Designing a minibinder against ribosomal protein uL18

The target is bacterial uL18, a protein of the large ribosomal subunit. The sequence used here may represent one domain of it.

Target sequence: MAFKSYTDKEKRKRRVRKKISGTTERPRLSVFRSNRYLYAQIIDDSTMKTLVSGNTLKDNKGSNKSSAAALGKLVGDKAIEQKIDSVIFDRGCNKYHGVIKELADGARETGLKF

The starting binder has 69 residues in three helices: SDDERIIAMMEEFNRFRERAMQRARSPSEIRRIFREADDRLKEAEDSAPAFMRAAYQHMRAALAIVLNQ

Predicted complex (target, then binder):
């Protein structure tokens, strides 16, 4: 039987999943990244309700640092409008740098704390 | 496009989870519903082309938050 090892991305995903669950008071900011777009949402895991979502596909902005910052600001603004001022950041299986960091920085510029 | 379909699929999955939470009568019923959904997502992930696998993995991660508690 062939041994299968997990990639670095899969290992990070497993670790993050064990420690992150959003609440109503501090919902989870979740990010999906593909080569062509980003999809971000803020989720109350206690009710499974998606409170905010956004993506970079509609504007054909891609998944670069500029579009990531804009998406972060977009979802952060929407969160502040709904009186959500604090979240738990869930980077998934992505490293916290580059595009993912830019998204987070954009969200923080709106006043969203995490 | 494939990307638009993937986004739509993830949005439908969000609504599925919300509806399940609203209708379930117990924590054990939610876990059963989510375990069945995870089984179907794993089958889809295992047979999916590469561009779809990340989306299935992302959706399964959302279920795991409940299933691993």
């Amino acid at each position: 039987m062939a041994f299968k090892s997990y990639t670095d991305k899969e290992k990070r995903k497993r670790r993050v999943r064990k420690k992150i669950s959003g609440t109503t008071e501090r919902p989870r900011l979740s990010v999906f990244r593909s080569n062509r777009y980003l999809y971000a949402q803020i989720i109350d895991d206690s009710t499974m309700k998606t409170l905010v979502s956004g993506n970079t596909l509609k504007d054909n902005k891609g998944s670069n640092k500029s579009s990531a910052a804009a998406l972060g600001k977009l979802v952060g603004d929407k969160a502040i409008e709904q009186k959500i001022d604090s979240v738990i950041f869930d980077r998934g299986c992505n490293k916290y740098h580059g595009v993912i960091k830019e998204l987070a920085d954009g969200a923080r510029e709106t006043g969203l704390k995490f | 496009s494939d990307d638009e379909r993937i986004i739509a699929m993830m949005e439908e999955f969000n609504r599925f989870r919300e509806r399940a939470m609203q209708r379930a009568r117990s924590p054990s019923e939610i876990r059963r519903i989510f375990r069945e959904a995870d089984d179907r997502l794993k089958e889809a992930e295992d047979s999916a082309p590469a561009f779809m696998r990340a989306a299935y993995q992302h959706m399964r991660a959302a279920l795991a938050i409940v299933l691993n508690q």

The site is a set of β-strands and their adjoining loops. It includes the target's aromatic F32, Y37 and Y39, an edge formed by S46 through T50, and polar or charged residues such as R28, S30, Q41 and D90. At the start, the binder meets it mainly through the first and third helices.

All structures and outcomes here are computational predictions, and none has been tested experimentally. Each trial alters the best binder so far, called the incumbent, and is judged against it. Changes are always made in the binder.

1. Changing F to Y at position 34 is predicted to diminish binding. This residue in the second helix rests against target M48 both before and after the change. The added hydroxyl may be poorly suited to a nonpolar contact with methionine, although no lost interaction accounts for the result. The starting design remains the incumbent.

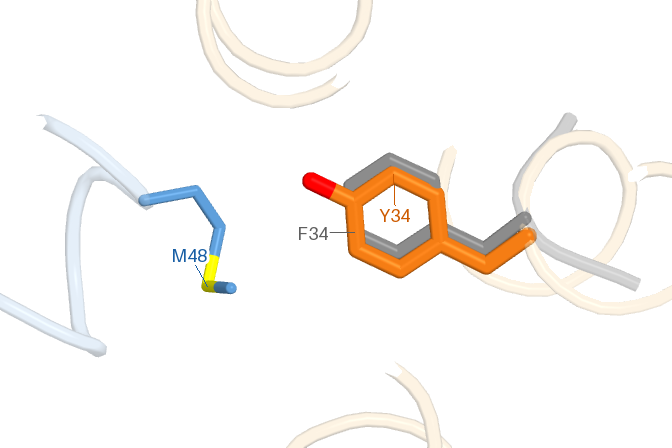
F to Y at position 34 beside target M48, with the old side chain in gray, the new one in orange and the target in blue. Only one of the repeated predictions is pictured each time, with dashes for its possible hydrogen bonds; only those that persist from model to model count as bonds in the text.

2. Together, E to D at position 43 and E to M at position 45 are predicted to be harmless, with no clear gain. Position 43 lies in the second helix and position 45 in the following loop. Neither holds a lasting contact with the target in either design, which probably explains the indifference. The pair is not kept.

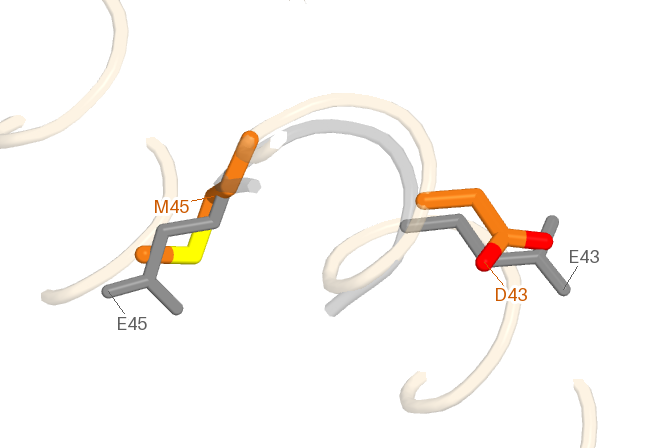
E to D at position 43 and E to M at position 45, with no target residue near enough to draw.

3. E to Y at position 18, combined with Q to Y at position 57, is expected to reduce affinity greatly. In the incumbent, E18 of the first helix lies against target K49, while Q57 of the third helix has no regular partner on the target. The variant cannot be placed reliably on the site. Either new ring could be responsible, and both are discarded.

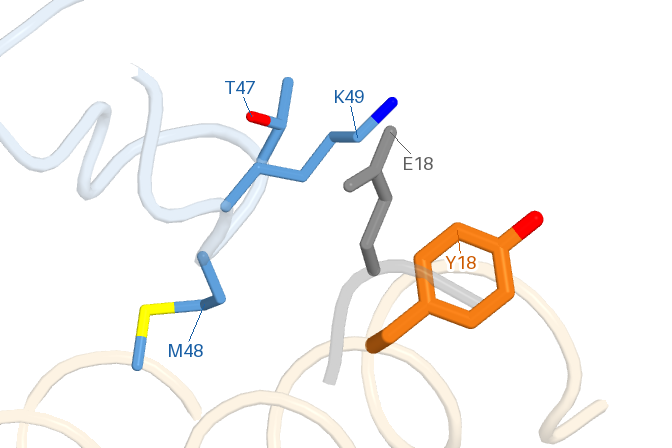
E to Y at position 18, near target T47, M48 and K49.

4. The combination of E to M at position 18 and M to F at position 21 is predicted to be harmful. Binder M18 preserves the contact with target K49. One turn along the helix, F21 touches target T47 and M48, as the methionine does, and also reaches S46. A broader contact is thus not necessarily a better one, though the loss cannot be assigned to either change. The incumbent stands.

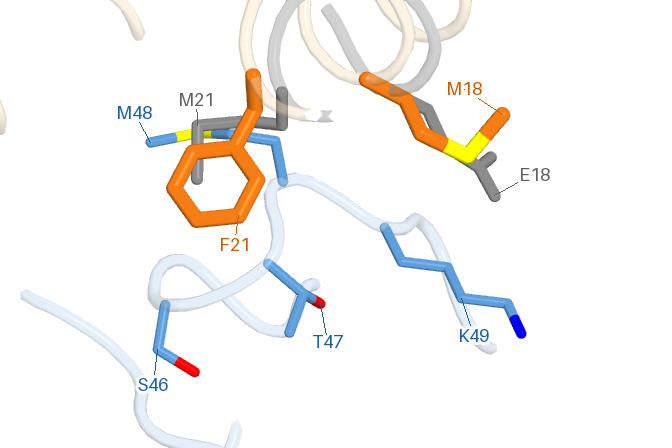
E to M at position 18 and M to F at position 21, along target S46 through K49.

5. Changing E to L at position 18 is predicted to boost binding. Both side chains lie against target K49. Glutamate might seem the natural partner for lysine, but the modelled pair forms no salt bridge. Lysine also has a long hydrocarbon stem, and leucine plausibly fits against it without the cost of partly burying a charge. The L18 variant becomes the incumbent.

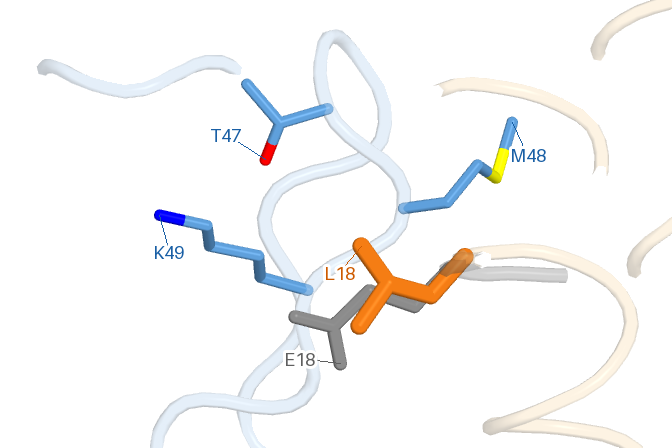
E to L at position 18, with target T47, M48 and K49.

6. R to F at position 17 is predicted to diminish binding sharply. Binder R17, in the first helix, leans on target M48 and lies near the similarly charged target R28. Phenylalanine removes that apparent repulsion, yet the variant has no dependable binding geometry. The arginine's reach or polar tip may be worth more than the nearby charge costs, and it stays.

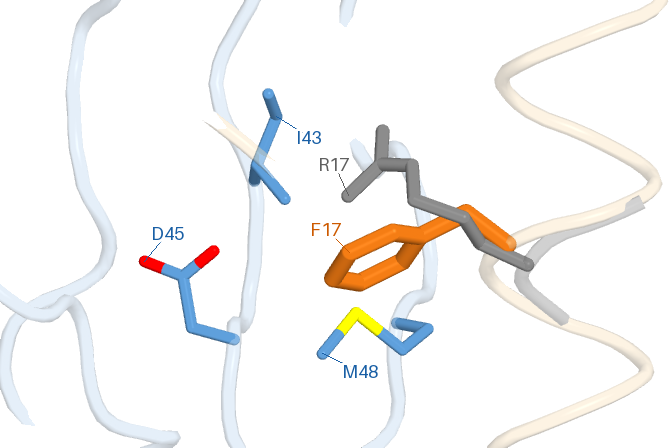
R to F at position 17, overlaid on the incumbent's pose beside target I43, D45 and M48.

7. Pairing M to Y at position 21 with F to Y at position 34 is expected to reduce affinity substantially. Binder Y21 retains the contacts with target T47 and M48 and adds a hydrogen bond to the backbone of target S46, but binder Y34 only grazes M48. Farther away, binder D3 gains a hydrogen bond to target S34 and leaves target L57, while binder I6 meets target F32. Poorer packing around M48 may outweigh these gains. Neither change is retained.

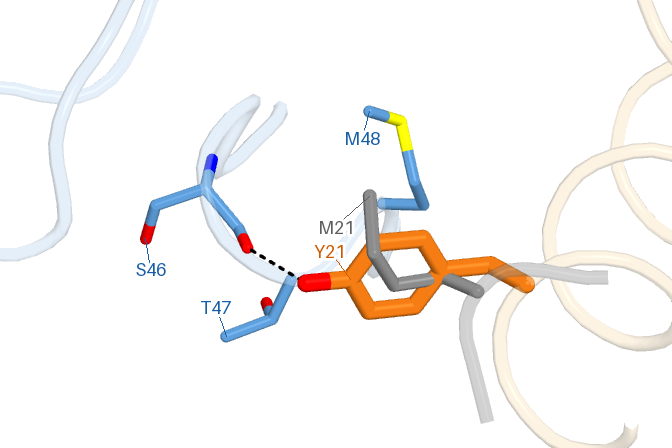
M to Y at position 21, facing target S46, T47 and M48.

8. A change from L to D at position 18 is predicted to be very harmful. The incumbent's leucine sits against target K49, whereas the aspartate variant has no well-defined place on the target. Aspartate is short and charged, with little nonpolar surface to offer. This supports the inference that packing against the lysine matters more than matching its charge. L18 remains.

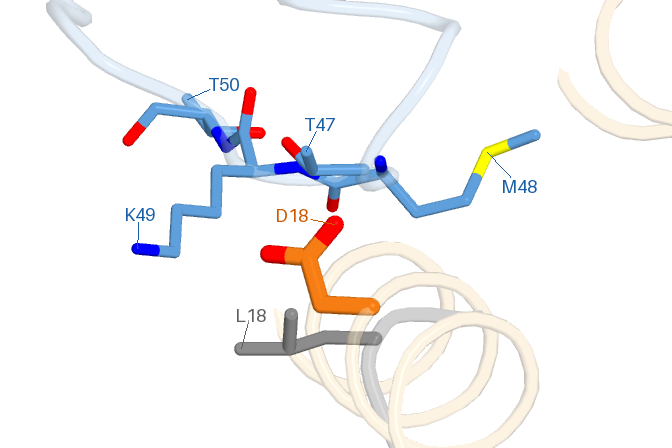
L to D at position 18, superimposed on the incumbent's pose near target T47 through T50.

9. On its own, M to Y at position 21 is predicted to diminish binding. The tyrosine keeps target T47 and M48 as neighbors, touches target S46 and hydrogen-bonds to its backbone. Meanwhile, binder N14 loses its hydrogen bond to target Y39. A rigid ring may seat the first helix less well than flexible methionine does, which would also fit trial 4. The change is rejected.

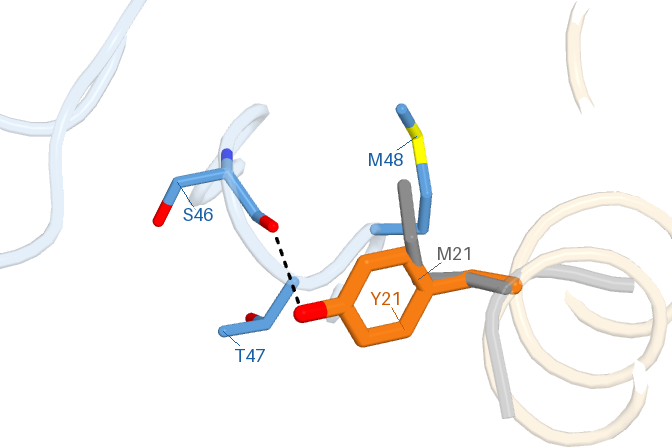
M to Y at position 21, with target S46, T47 and M48.

10. D to L at position 38 is expected to leave affinity about the same. In this pose, neither side chain at this second-helix position engages the target consistently. Elsewhere, binder V66 and N68 make contact with target M48 and R14, respectively, while binder N14 loses its hydrogen bond to target Y39 and binder I65 leaves target D45. These differences may offset one another. The incumbent keeps D38.

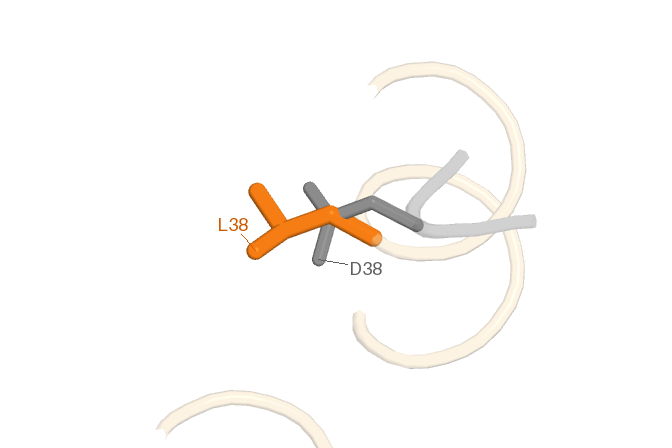
D to L at position 38, with no target residue within drawing range.

11. Making F to Y at position 34 together with D to L at position 38 is predicted to be strongly harmful. The incumbent's F34 touches target M48 and its D38 has no stable target partner, but the variant's placement is uncertain altogether. The loss exceeds that from tyrosine alone in trial 1, so the changes may compound each other, although that trial uses a different incumbent. Both are dropped.

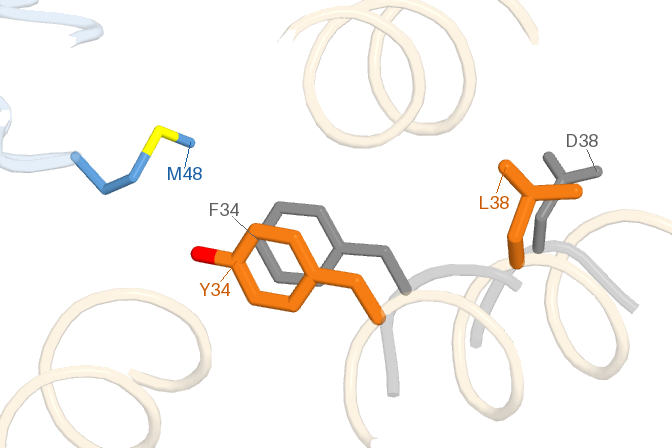
F to Y at position 34 and D to L at position 38, with target M48.

12. R to M at position 17 is expected to reduce affinity severely. Methionine could in principle preserve the arginine's contact with target M48 while removing the positive charge near target R28, but no convincing bound arrangement emerges. Since aromatic and flexible nonpolar replacements both fare badly, the arginine's charged, hydrogen-bonding tip probably matters. The incumbent is unchanged.

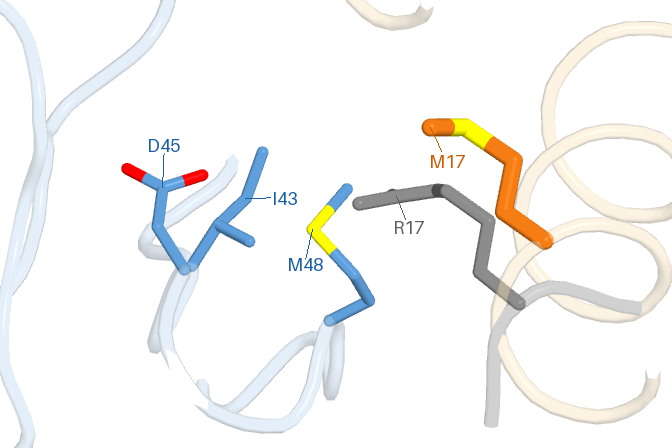
R to M at position 17, near target I43, D45 and M48.

13. E to M at position 45, together with P to E at position 49, is predicted to boost binding greatly. Whereas binder E45 makes no lasting contact, M45 settles against target F32, R33, S34 and Y37, where the aromatic rings suit a pliable nonpolar side chain. Position 49, in the third helix, has no persistent target contact before or after.

The binder also shifts on the site. Its R17 is no longer close to target R28 and hydrogen-bonds to target T50 and the M48 backbone. Binder R31 bonds to the backbone of target S46, and binder D38 now meets target R28 and S30. Binder I7 and A54 lose touch with target L57 and F32, respectively.

Neither change can take sole credit. The same methionine finds no partner in trial 2, so replacing the proline may free the neighboring loop to present it, but that idea is untested. Both changes pass into the new incumbent.

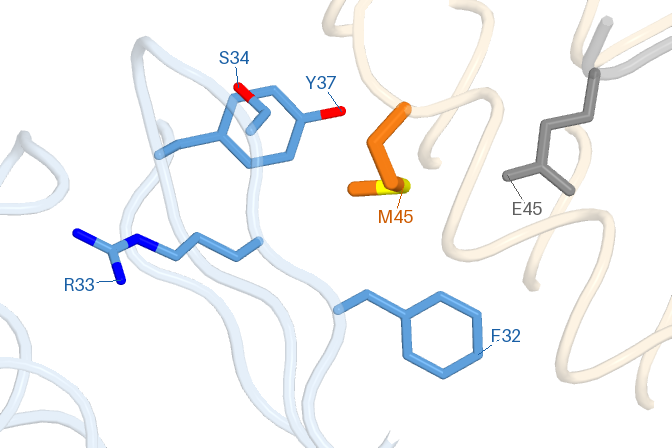
E to M at position 45 beside target F32, R33, S34 and Y37, with the earlier binder overlaid on the variant's pose.

14. Applied to this incumbent, F to Y at position 34 is predicted to diminish binding drastically. Binder F34 still rests on target M48 after the shift, and adding the hydroxyl leaves the complex without a trustworthy geometry. As in trial 1, the position appears to prefer a wholly nonpolar ring. F34 is kept.

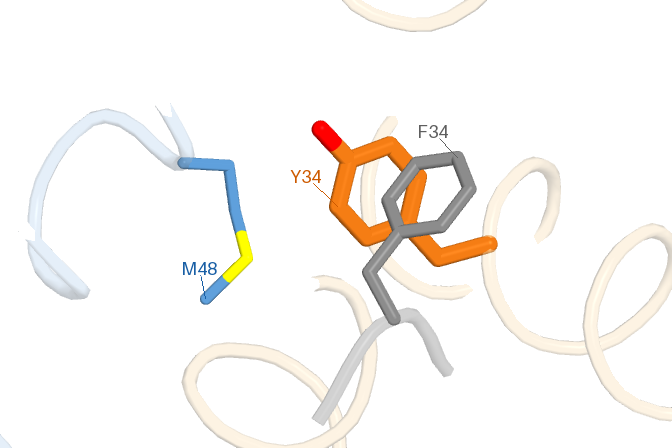
F to Y at position 34, laid over the incumbent's pose next to target M48.

15. M to Y at position 21 plus D to L at position 38 is expected to reduce affinity greatly. In the incumbent, M21 contacts target T47 and M48, while D38 forms a salt bridge with target R28 and a hydrogen bond with target S30, despite lying near the acidic target D90. The variant cannot be positioned with confidence. Leucine can make neither polar interaction, and the tyrosine is unfavorable in trial 9, so both may contribute. Neither is adopted.

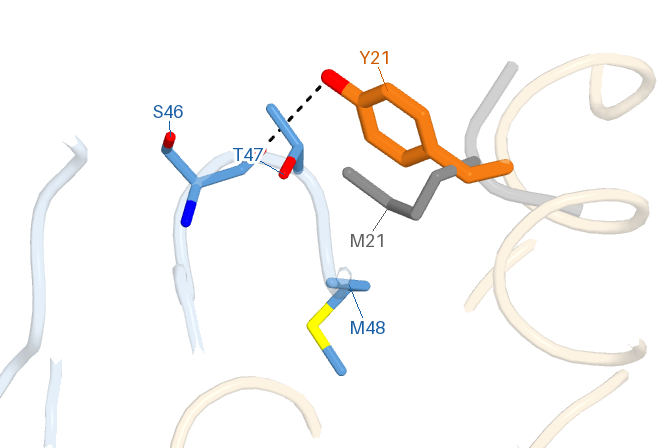
M to Y at position 21, alongside target S46, T47 and M48.

16. Repeating F to Y at position 34 with D to L at position 38 is predicted to be highly harmful. The pair now alters both the nonpolar contact with target M48 and the polar links to target R28 and S30, and no reliable complex results. Trial 14 shows that the tyrosine alone can do this, so little is learned about the leucine. The incumbent holds.

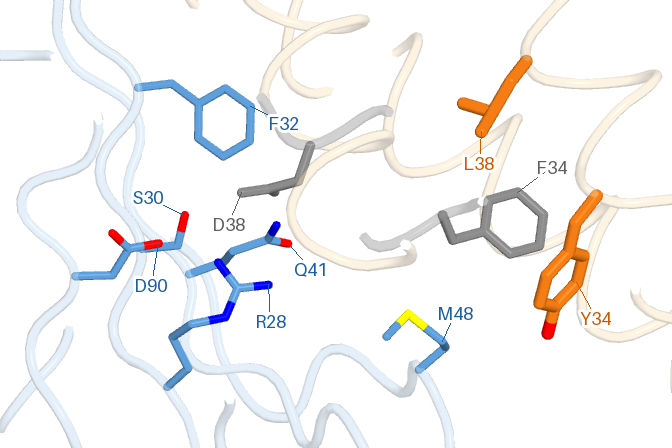
F to Y at position 34 and D to L at position 38, overlaid on the incumbent's pose near target R28, S30, M48 and D90.

17. Combining D to L at position 38 with E to D at position 43 is predicted to diminish binding steeply. The incumbent's E43 only brushes target C93, whereas its D38 is bonded to target R28 and S30. The variant's binding mode is unresolved. Losing D38 seems the likelier cause, though this trial does not separate the changes. Both are set aside.

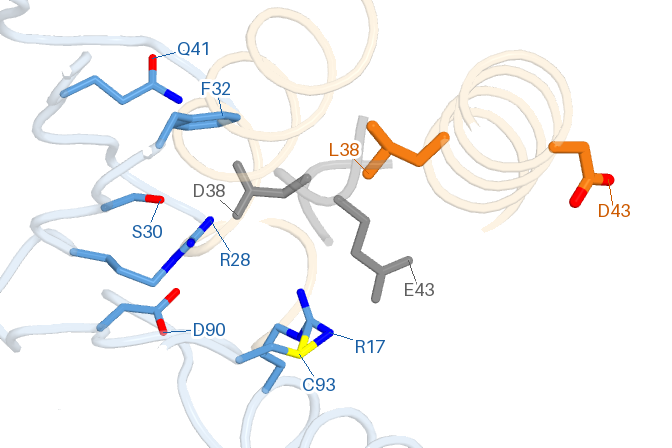
D to L at position 38 and E to D at position 43, superimposed on the incumbent's pose near target R28, S30, D90 and C93.

18. By itself, D to L at position 38 is expected to reduce affinity sharply. Without the carboxylate that pairs with target R28 and S30, the binder finds no dependable seat, so D38 stays. The same change is neutral in trial 10, where the residue has no steady role in the interface. Tolerance at a position therefore seems to depend on the pose, and needs rechecking whenever the binder moves.

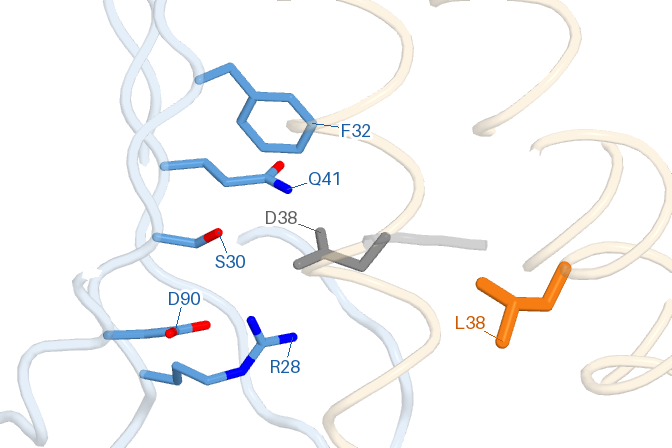
D to L at position 38, laid over the incumbent's pose among target R28, S30, F32, Q41 and D90.

The best design is the incumbent from trial 13. It carries E to L at position 18, E to M at position 45 and P to E at position 49, which together are expected to enhance affinity greatly over the start.

Final sequence: SDDERIIAMMEEFNRFRLRAMQRARSPSEIRRIFREADDRLKEAMDSAEAFMRAAYQHMRAALAIVLNQ

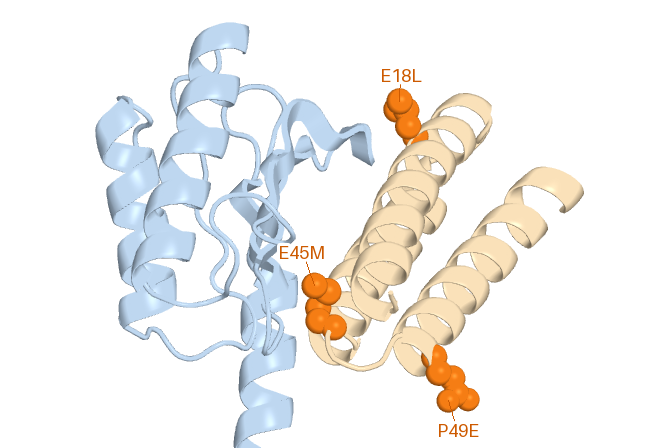
The final complex, with the target in pale blue, the binder in pale orange and the side chains that differ from the start as orange spheres.

For this target, the predictions favor a binder that covers both the aromatic patch and the edge around M48 with nonpolar side chains. Binder I7, M10 and M45 share the patch formed by target F32, Y37 and Y39, with M45 favored in company with E49. At the edge, binder M21 and F34 meet target M48, and leucine at position 18 suits target K49 better than either acidic residue.

The favored polar residues have specific partners. Binder D3 pairs with target R36, binder N14 hydrogen-bonds to target Y39, Q41 and T50, and binder R17 and R31 reach the target backbone at M48 and S46. Along the second helix, the modelled charges are complementary: binder D38 pairs with target R28, and binder R35 and K42 with target D90.

The predictions argue against nonpolar replacements for binder R17, aspartate at position 18, tyrosine and possibly phenylalanine at position 21, and a ring hydroxyl at position 34. Once the second helix lies against the target, they also argue against giving up the aspartate at position 38.